An antibody binding the DUF5615 domain-containing protein of Paenibacillus selenitireducens faces a problem of mixed chemistry. The site, built mostly from strands, sets greasy and aromatic side chains among charged ones, so a binder must cover the former without stranding the latter away from water.

Target sequence: MSWDKELRIAIAKRQHVKVITMDRKITMGIPEKIGVHGLVTIRSPYEVTWVPMSEIKHVSRVIEMKRASE

Starting antibody Fv: VH: QVQLKQSGPGLVQPSQSLSITCTVSGFSLTRSIVHWVRQSPGKGLEWLGLILPGGKTIYSPAFISRLSISEDNSKSQVFFKMNSLQADDTAIYFCARALDQDNPPYFGYWGQGTSVTVSS VL: DIVMTQSQKFMSTTVGDRVSITCKASQNVGNELAWYQQKPGQSPKLLIYSASNRYTGVPDRFTGSGSGTDFTLTISNMQSEDLADYFCQQSSANTPGTFGGGTKLEIK

In silico complex, binder last:
């Protein structure tokens, strides 16, 4: 299953994503670029993660919710 | 002080395996991608593959059947192995890191190279 | 794959000259292009990234220009230490990065 469309939307709108890979790991952050070798760059406040597109099981865009605990 | 230091040149017999160790300093393998590139007289510079933080790999389609890249984070080492070498695999093999961990990689840091000759 | 062509394998020059090295991509690569310098027995050294940005420590006599398919590395006021091989590399998304065949600068 290709997740190009969801990731391109999230890149364009600077939206957070939840990415689940085939090994069931979860990566959360703002995707910045679908780069060479099929790597998508996902940035969080403290780290950058590179996720191969071929390893992605699922992508959901996380729409920013009103901050309940503010 | 980002450095990549490579092990051992080699004279390799046809059909044998090549093994190279890239020892890194000044950065962490837990936060950086390491790439492998070779340079041969006939084909110039060719990208071979990469290893991500966490140990997952991506290989060039031309080499995927005989290339294996792995790491030992506790030793700051990346291991390159290529099987079934032939004469046209004679090249200088490099490990490299991108300039700012960017994607796309602009290779700002290179190992010194490992010269490999496959005898005919 | 995107083929990177450096049409001149050798270029003759003299100290003080302006030299332009060209690189042509078989498809549009935007500005996703790097230039490297390599001297005999040494690893490549990054000169230019993103078509026109000089890497740290690169003298300002090195200028990268172009976009799309046609790129140029210009060396103004050529110095003897600039005698080397020069390679371009594209890093366009979703393709393997590929290198030009190189251009060797030589003394006339």
């Amino acid at each position: 299953m290709s997740w190009d469309k969801e990731l391109r939307i999230a890149i364009a709108k600077r939206q957070h994503v939840k990415v689940i890979t085939m090994d069931r790991k979860i990566t959360m952050g703002i995707p910045e670029k679908i780069g060479v070798h099929g790597l998508v760059t996902i940035r969080s406040p403290y780290e950058v993660t590179w996720v191969p597109m071929s390893e992605i099981k699922h992508v959901s865009r996380v729409i920013e919710m009103k901050r309940a605990s503010e | 002080q980002v450095q990549l230091k490579q092990s051992g040149p080699g004279l390799v017999q046809p059909s044998q395996s090549l093994s190279i160790t890239c020892t890194v300093s000044g950065f962490s393998l837990t936060r950086s991608i390491v790439h492998w590139v070779r340079q041969s007289p006939g084909k110039g510079l060719e990208w071979l593959g990469l290893i991500l933080p966490g140990g997952k790999t991506i290989y060039s389609p031309a080499f995927i059947s005989r290339l294996s890249i792995s790491e030992d984070n506790s030793k700051s080492q990346v291991f390159f192995k290529m099987n079934s070498l032939q004469a046209d695999d004679t090249a200088i093999y490099f490990c490299a890191r991108a300039l700012d961990q960017d994607n796309p990689p602009y290779f700002g840091y290179w190992g010194q190279g490992t010269s490999v000759t496959v005898s005919s | 794959d995107i083929v990177m062509t450096q049409s001149q394998k050798f270029m003759s020059t003299t100290v003080g000259d302006r030299v332009s090295i060209t690189c042509k991509a078989s498809q549009n690569v935007g500005n996703e292009l790097a230039w490297y310098q390599q001297k005999p027995g040494q690893s490549p050294k990054l000169l230019i990234y993103s078509a026109s940005n000089r890497y740290t420590g690169v003298p300002d006599r090195f200028t990268g220009s172009g976009s799309g398919t046609d790129f140029t590395l210009t060396i103004s006021n050529m110095q003897s230490e600039d005698l080397a091989d020069y390679f371009c590399q594209q890093s366009s998304a979703n393709t393997p990065g590929t290198f030009g065949g190189g251009t060797k600068l030589e003394i006339k």

All structures and binding effects here come from computational prediction, not laboratory testing. Antibody residues are marked VH or VL and numbered sequentially along each chain. Each variant is compared with its parent, the best design so far.

## Variant 1: VH K56A

Problem. VH K56 lies in CDR-H2, and its contacts are unknown because the starting design has no reliable pose. Does VH K56A reduce predicted affinity?

Solution. Yes, it reduces it, and the lysine stays. The variant cannot be placed reliably either, so there are no contacts to explain the loss.

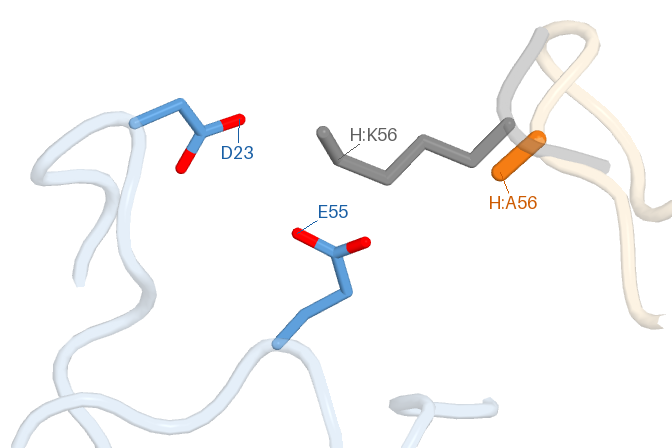
VH K56A is shown with target D23 and E55, with the old side chain gray, the new one orange and target residues blue. The close-ups each come from a single predicted structure, whose polar contacts are dashed; only those that persist from model to model count as bonds in the text.

## Variant 2: VL S92Y+A93E

Problem. Assume VL S92Y+A93E is introduced into CDR-L3, where neither original residue has dependable contacts. Is binding predicted to drop?

Solution. No, it is predicted to rise, and this variant becomes the parent. VL E93 forms a salt bridge with target R8, while VL Y92 grazes target G35 and V36. The charge pair may help fix the orientation, but neither substitution can be credited alone.

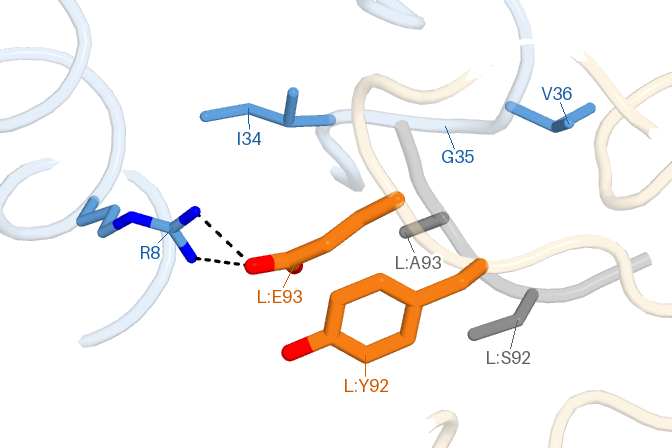
VL S92Y+A93E is shown with target R8, I34, G35 and V36.

## Variant 3: VL S91A

Problem. VL S91 in CDR-L3 rests against target V36. Is it correct to say that VL S91A outperforms the parent in predicted binding?

Solution. Incorrect; it underperforms by a wide margin and is dropped. The complex no longer settles into a trustworthy pose. Alanine ought to suit a valine neighbour, and the contacts leave the result unexplained.

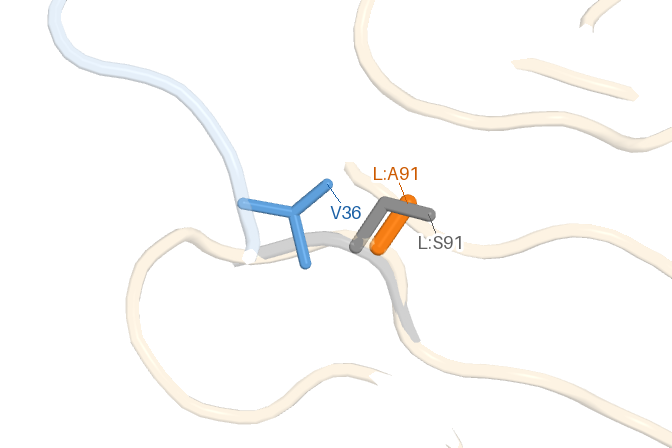
VL S91A, laid onto the parent's pose, is shown with target V36.

## Variant 4: VH P105G

Problem. VH P105 in CDR-H3 also packs against target V36. Does VH P105G reduce predicted affinity?

Solution. No, it raises it greatly and is carried forward. The glycine only brushes target V36, but VH L52 gains packing on target W50 and VH Q101 on target V48. Removing the rigid proline ring probably gives the loop room and freedom to seat its neighbours better.

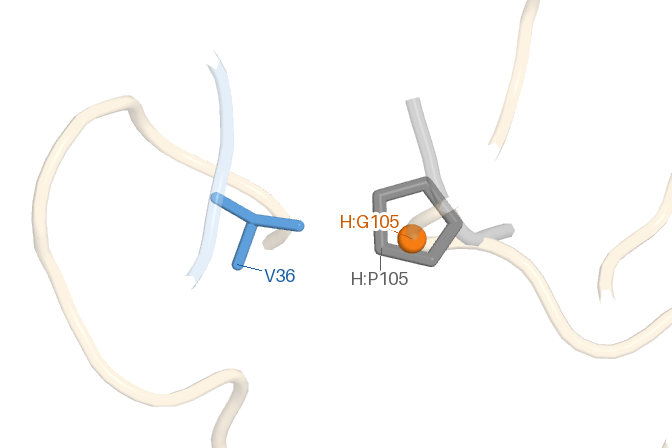
VH P105G is shown with target V36.

## Variant 5: VH L50R

Problem. VH L50 in CDR-H2 lies against target H37. Assume VH L50R is introduced. Is binding predicted to drop?

Solution. Yes, it is predicted to drop steeply, so leucine remains. The pose becomes uncertain. A long, charged arginine is probably hard to accommodate where a compact nonpolar group meets the histidine ring.

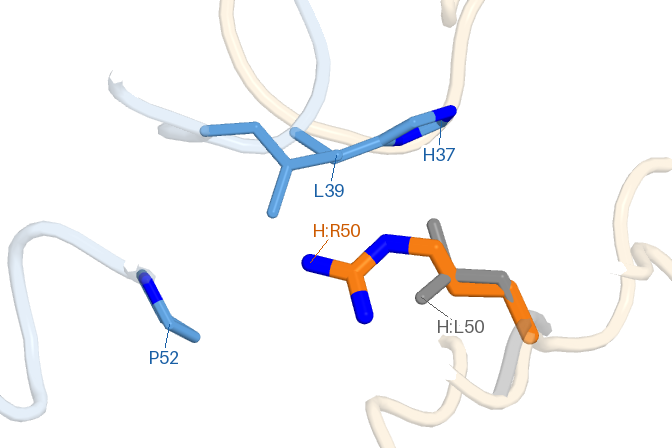
VH L50R, laid onto the parent's pose, is shown with target H37, L39 and P52.

## Variant 6: VH I58S

Problem. VH I58 in CDR-H2 covers target L39 and P52. Is it correct that VH I58S outperforms the parent in predicted binding?

Solution. Incorrect; it underperforms and is set aside. Serine gives up that packing and just skims target H37. It is likely too short and polar to cover this greasy patch.

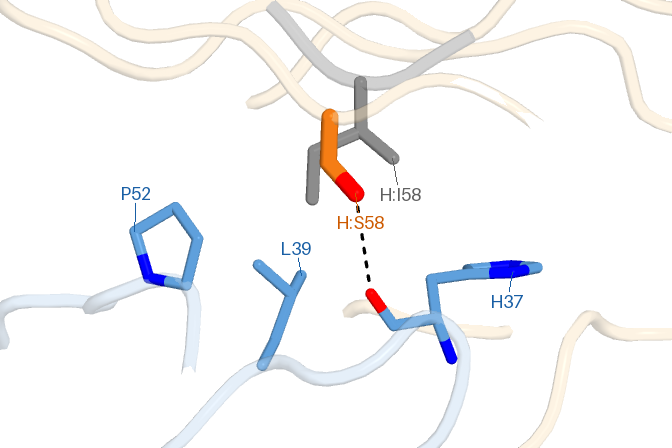
VH I58S is shown with target H37, L39 and P52.

## Variant 7: VL S91A

Problem. The parent now carries VH G105, and VL S91 still rests on target V36. Does VL S91A reduce predicted affinity in this setting?

Solution. No, it raises it, and the alanine joins the parent. It keeps the packing on target V36, plausibly sparing a hydroxyl a nonpolar environment. Only VH P105G separates this from variant 3, so the value of alanine appears to depend on CDR-H3, which meets the same valine.

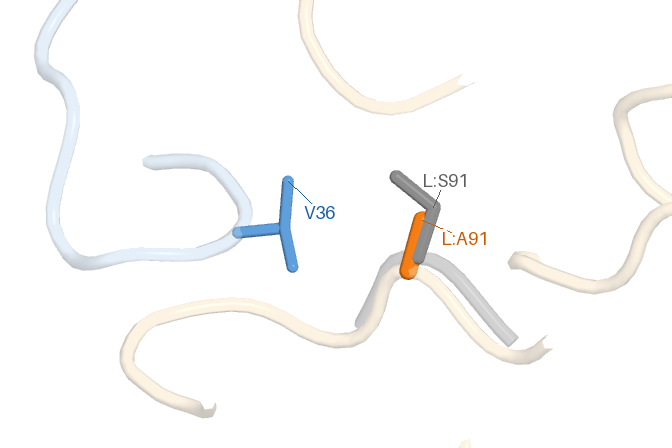
VL S91A is shown with target V36.

## Variant 8: VH L50A+P53D

Problem. In CDR-H2, VH L50 contacts target H37 and VH P53 contacts target W50. Assume VH L50A+P53D is introduced. Is binding predicted to drop?

Solution. Yes, it is predicted to drop, and neither substitution is kept. VH A50 makes no lasting contact, while VH D53 packs on target T49 and W50 and hydrogen-bonds to the backbone of the latter. Lost histidine packing may outweigh the new bond, though the two effects cannot be separated.

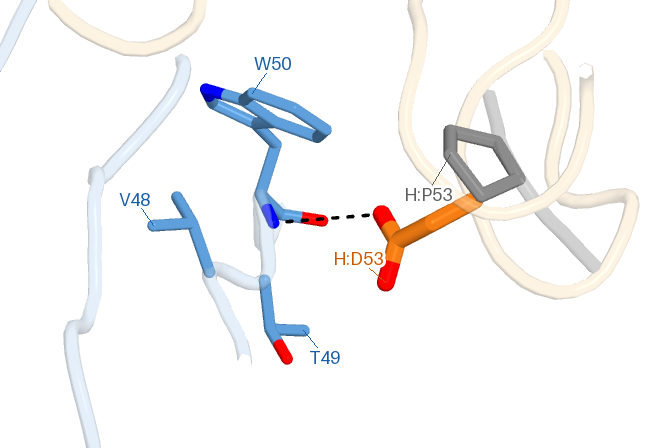
VH P53D is shown with target V48, T49 and W50.

## Variant 9: VH I33W

Problem. VH I33 in CDR-H1 sits against target W50. Is it correct that VH I33W outperforms the parent in predicted binding?

Solution. Incorrect; it falls far behind, and isoleucine stays. The tryptophan reaches target V36 and L39 as well as W50. However, VH L52 and I58 lose their hold on target P52, and VH K56 loses its salt bridge to target D23. The bulky ring seems to lever CDR-H2 away.

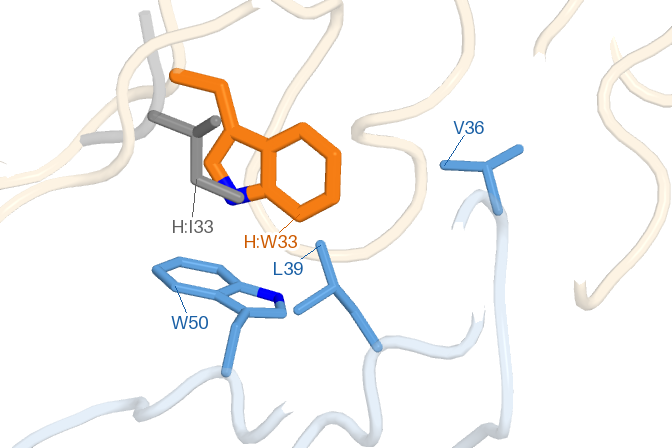
VH I33W is shown with target V36, L39 and W50.

## Variant 10: VL Y92H

Problem. VL Y92 in CDR-L3 makes only glancing contact with target G35 and V36. Does VL Y92H reduce predicted affinity?

Solution. Yes, it reduces it, so tyrosine is retained. Histidine grazes the same residues, and the contacts offer no explanation. The larger ring may help support the loop.

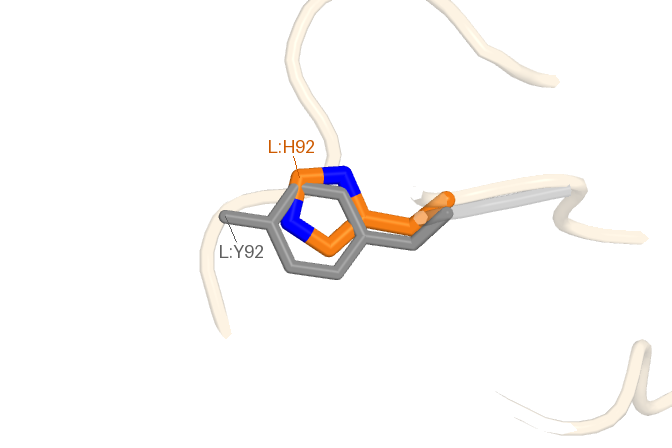
VL Y92H is shown with no target residue near enough to draw.

## Variant 11: VH I58D

Problem. VH I58 packs against target L39 and P52. Assume VH I58D is introduced. Is binding predicted to drop?

Solution. Yes, it is predicted to drop sharply, and the parent stands. Like serine, aspartate leaves the patch and only brushes target H37. Its charge probably adds a further cost, since a carboxylate is expensive to strip of water beside nonpolar groups.

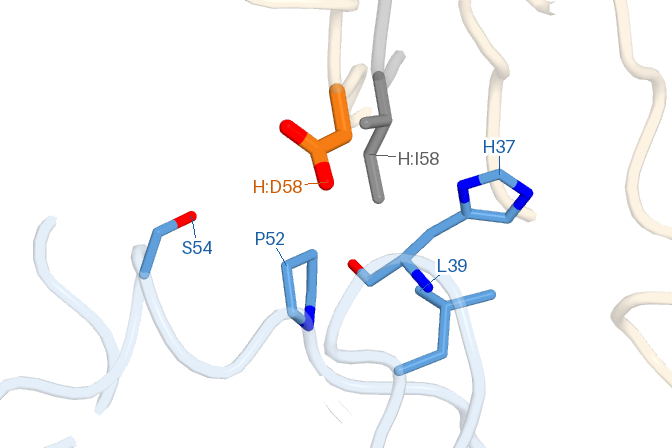
VH I58D is shown with target H37, L39, P52 and S54.

## Variant 12: VL G97M

Problem. VL G97 in CDR-L3 lightly touches target V36 and H37. Is it correct that VL G97M outperforms the parent in predicted binding?

Solution. Incorrect; it underperforms and is discarded. Methionine packs on target V36, and VL P96 settles against target H37. In exchange, VL A91 loses the valine and VH L50 the histidine, suggesting that the added bulk displaces better-fitting partners.

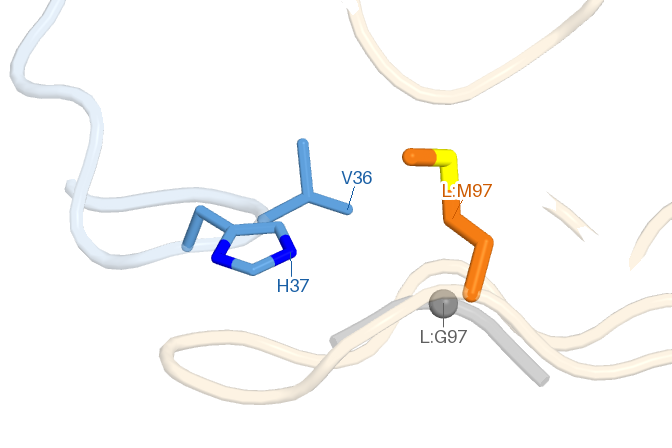
VL G97M is shown with target V36 and H37.

## Variant 13: VH G105S

Problem. VH G105 in CDR-H3 is only just within reach of target V36. Does VH G105S reduce predicted affinity?

Solution. Yes, it reduces it greatly, so glycine stays. Serine packs on target V36 and VL G97 gains a backbone hydrogen bond to target H37, but VH Q101 loses its backbone hydrogen bond to target W50. Both proline and serine press more closely on the valine and fare much worse than glycine, which suggests that a side chain here disturbs the seating of CDR-H3.

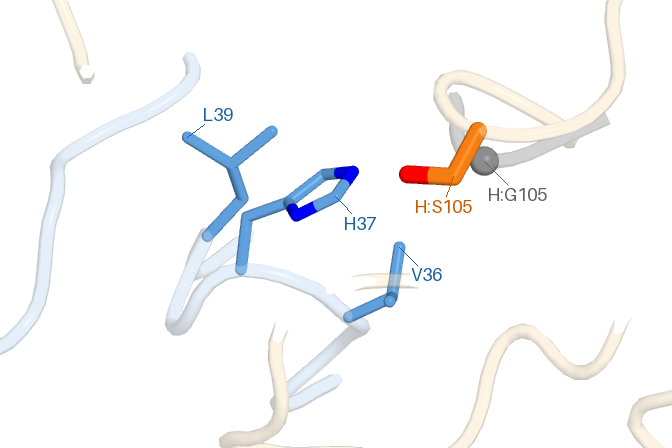
VH G105S is shown with target V36, H37 and L39.

## Variant 14: VH Q101W

Problem. VH Q101 in CDR-H3 packs on target V48 and W50, with a backbone hydrogen bond to the latter. Assume VH Q101W is introduced. Is binding predicted to drop?

Solution. Yes, it is predicted to drop, and glutamine is kept. Tryptophan preserves the same interactions, so contacts alone do not account for the loss. The larger ring finds no new partner to repay its bulk.

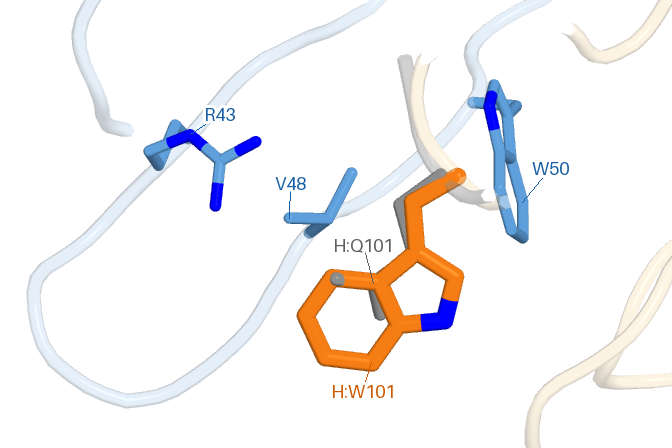
VH Q101W is shown with target R43, V48 and W50.

## Variant 15: VL P96Q

Problem. VL P96 in CDR-L3 skims target V36 and H37. Is it correct that VL P96Q outperforms the parent in predicted binding?

Solution. Correct; it outperforms the parent and replaces it. Glutamine touches the same residues just as lightly, so no new contact explains the gain. Releasing the proline may let the neighbouring backbone fit the target more comfortably.

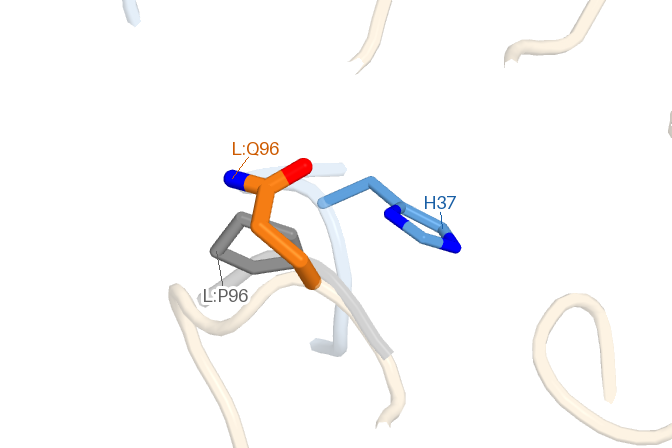
VL P96Q is shown with target H37.

## Variant 16: VH L52A

Problem. VH L52 in CDR-H2 lies across target L39 and P52. Does VH L52A reduce predicted affinity?

Solution. Yes, it reduces it, and leucine remains. Alanine merely grazes target W50. Its neighbours pick up contacts, VH L50 with target L39, VH K56 with target P52 and VH I58 with target H37, but apparently cannot make up for the missing leucine.

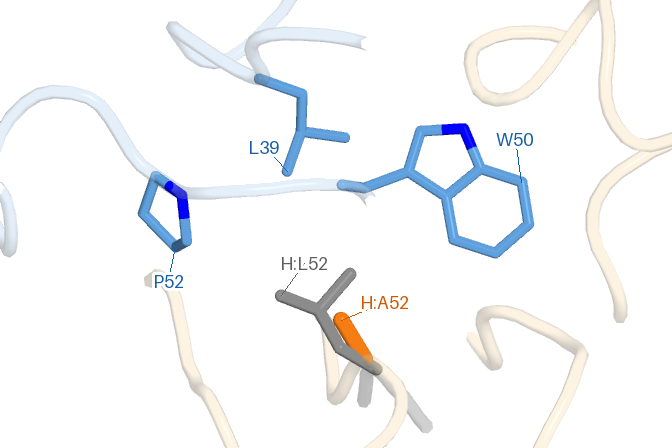
VH L52A is shown with target L39, W50 and P52.

## What the target wants

The best design is variant 15, carrying VH P105G and VL S91A+S92Y+A93E+P96Q. It has a confidently modelled interface and is predicted to bind far better than the start.

Final sequence: VH: QVQLKQSGPGLVQPSQSLSITCTVSGFSLTRSIVHWVRQSPGKGLEWLGLILPGGKTIYSPAFISRLSISEDNSKSQVFFKMNSLQADDTAIYFCARALDQDNPGYFGYWGQGTSVTVSS VL: DIVMTQSQKFMSTTVGDRVSITCKASQNVGNELAWYQQKPGQSPKLLIYSASNRYTGVPDRFTGSGSGTDFTLTISNMQSEDLADYFCQQAYENTQGTFGGGTKLEIK

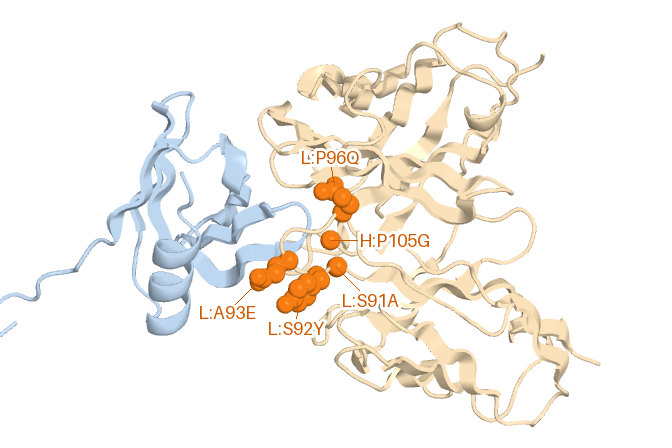
The final complex is shown with the target pale blue, the binder pale orange and side chains that differ from the start as orange spheres.

The predictions favor a closely fitted nonpolar core. VH I33, P53 and P104 surround target W50, VH L52 and I58 cover target L39 and P52, and VH L50 and framework residue VH W47 meet target H37. Medium-sized aliphatic side chains suit VH 33, 50, 52 and 58. Near target V36, small residues are preferred: glycine at VH 105 and VL 97, and alanine at VL 91 once VH G105 is present.

Backbone hydrogen bonds link VH Q101 to target W50, VL N94 to target G35 and VL T95 to target H37. Glutamine is favored over tryptophan at VH 101 and over proline at VL 96, and tyrosine over histidine at VL 92.

Around the core, charges pair up: VH K56 with target D23 and E55, VL E93 with target R8, VL E32 with target K33, and VH D102 with target R43, although that aspartate also lies near the like-charged target E32. Of these, only VH K56 is varied on its own.

The predictions argue against charge at VH 50 or 58, against trimming VH 52 or 58, and against added bulk at VH 33, VH 105 or VL 97, where new contacts come at the expense of existing ones.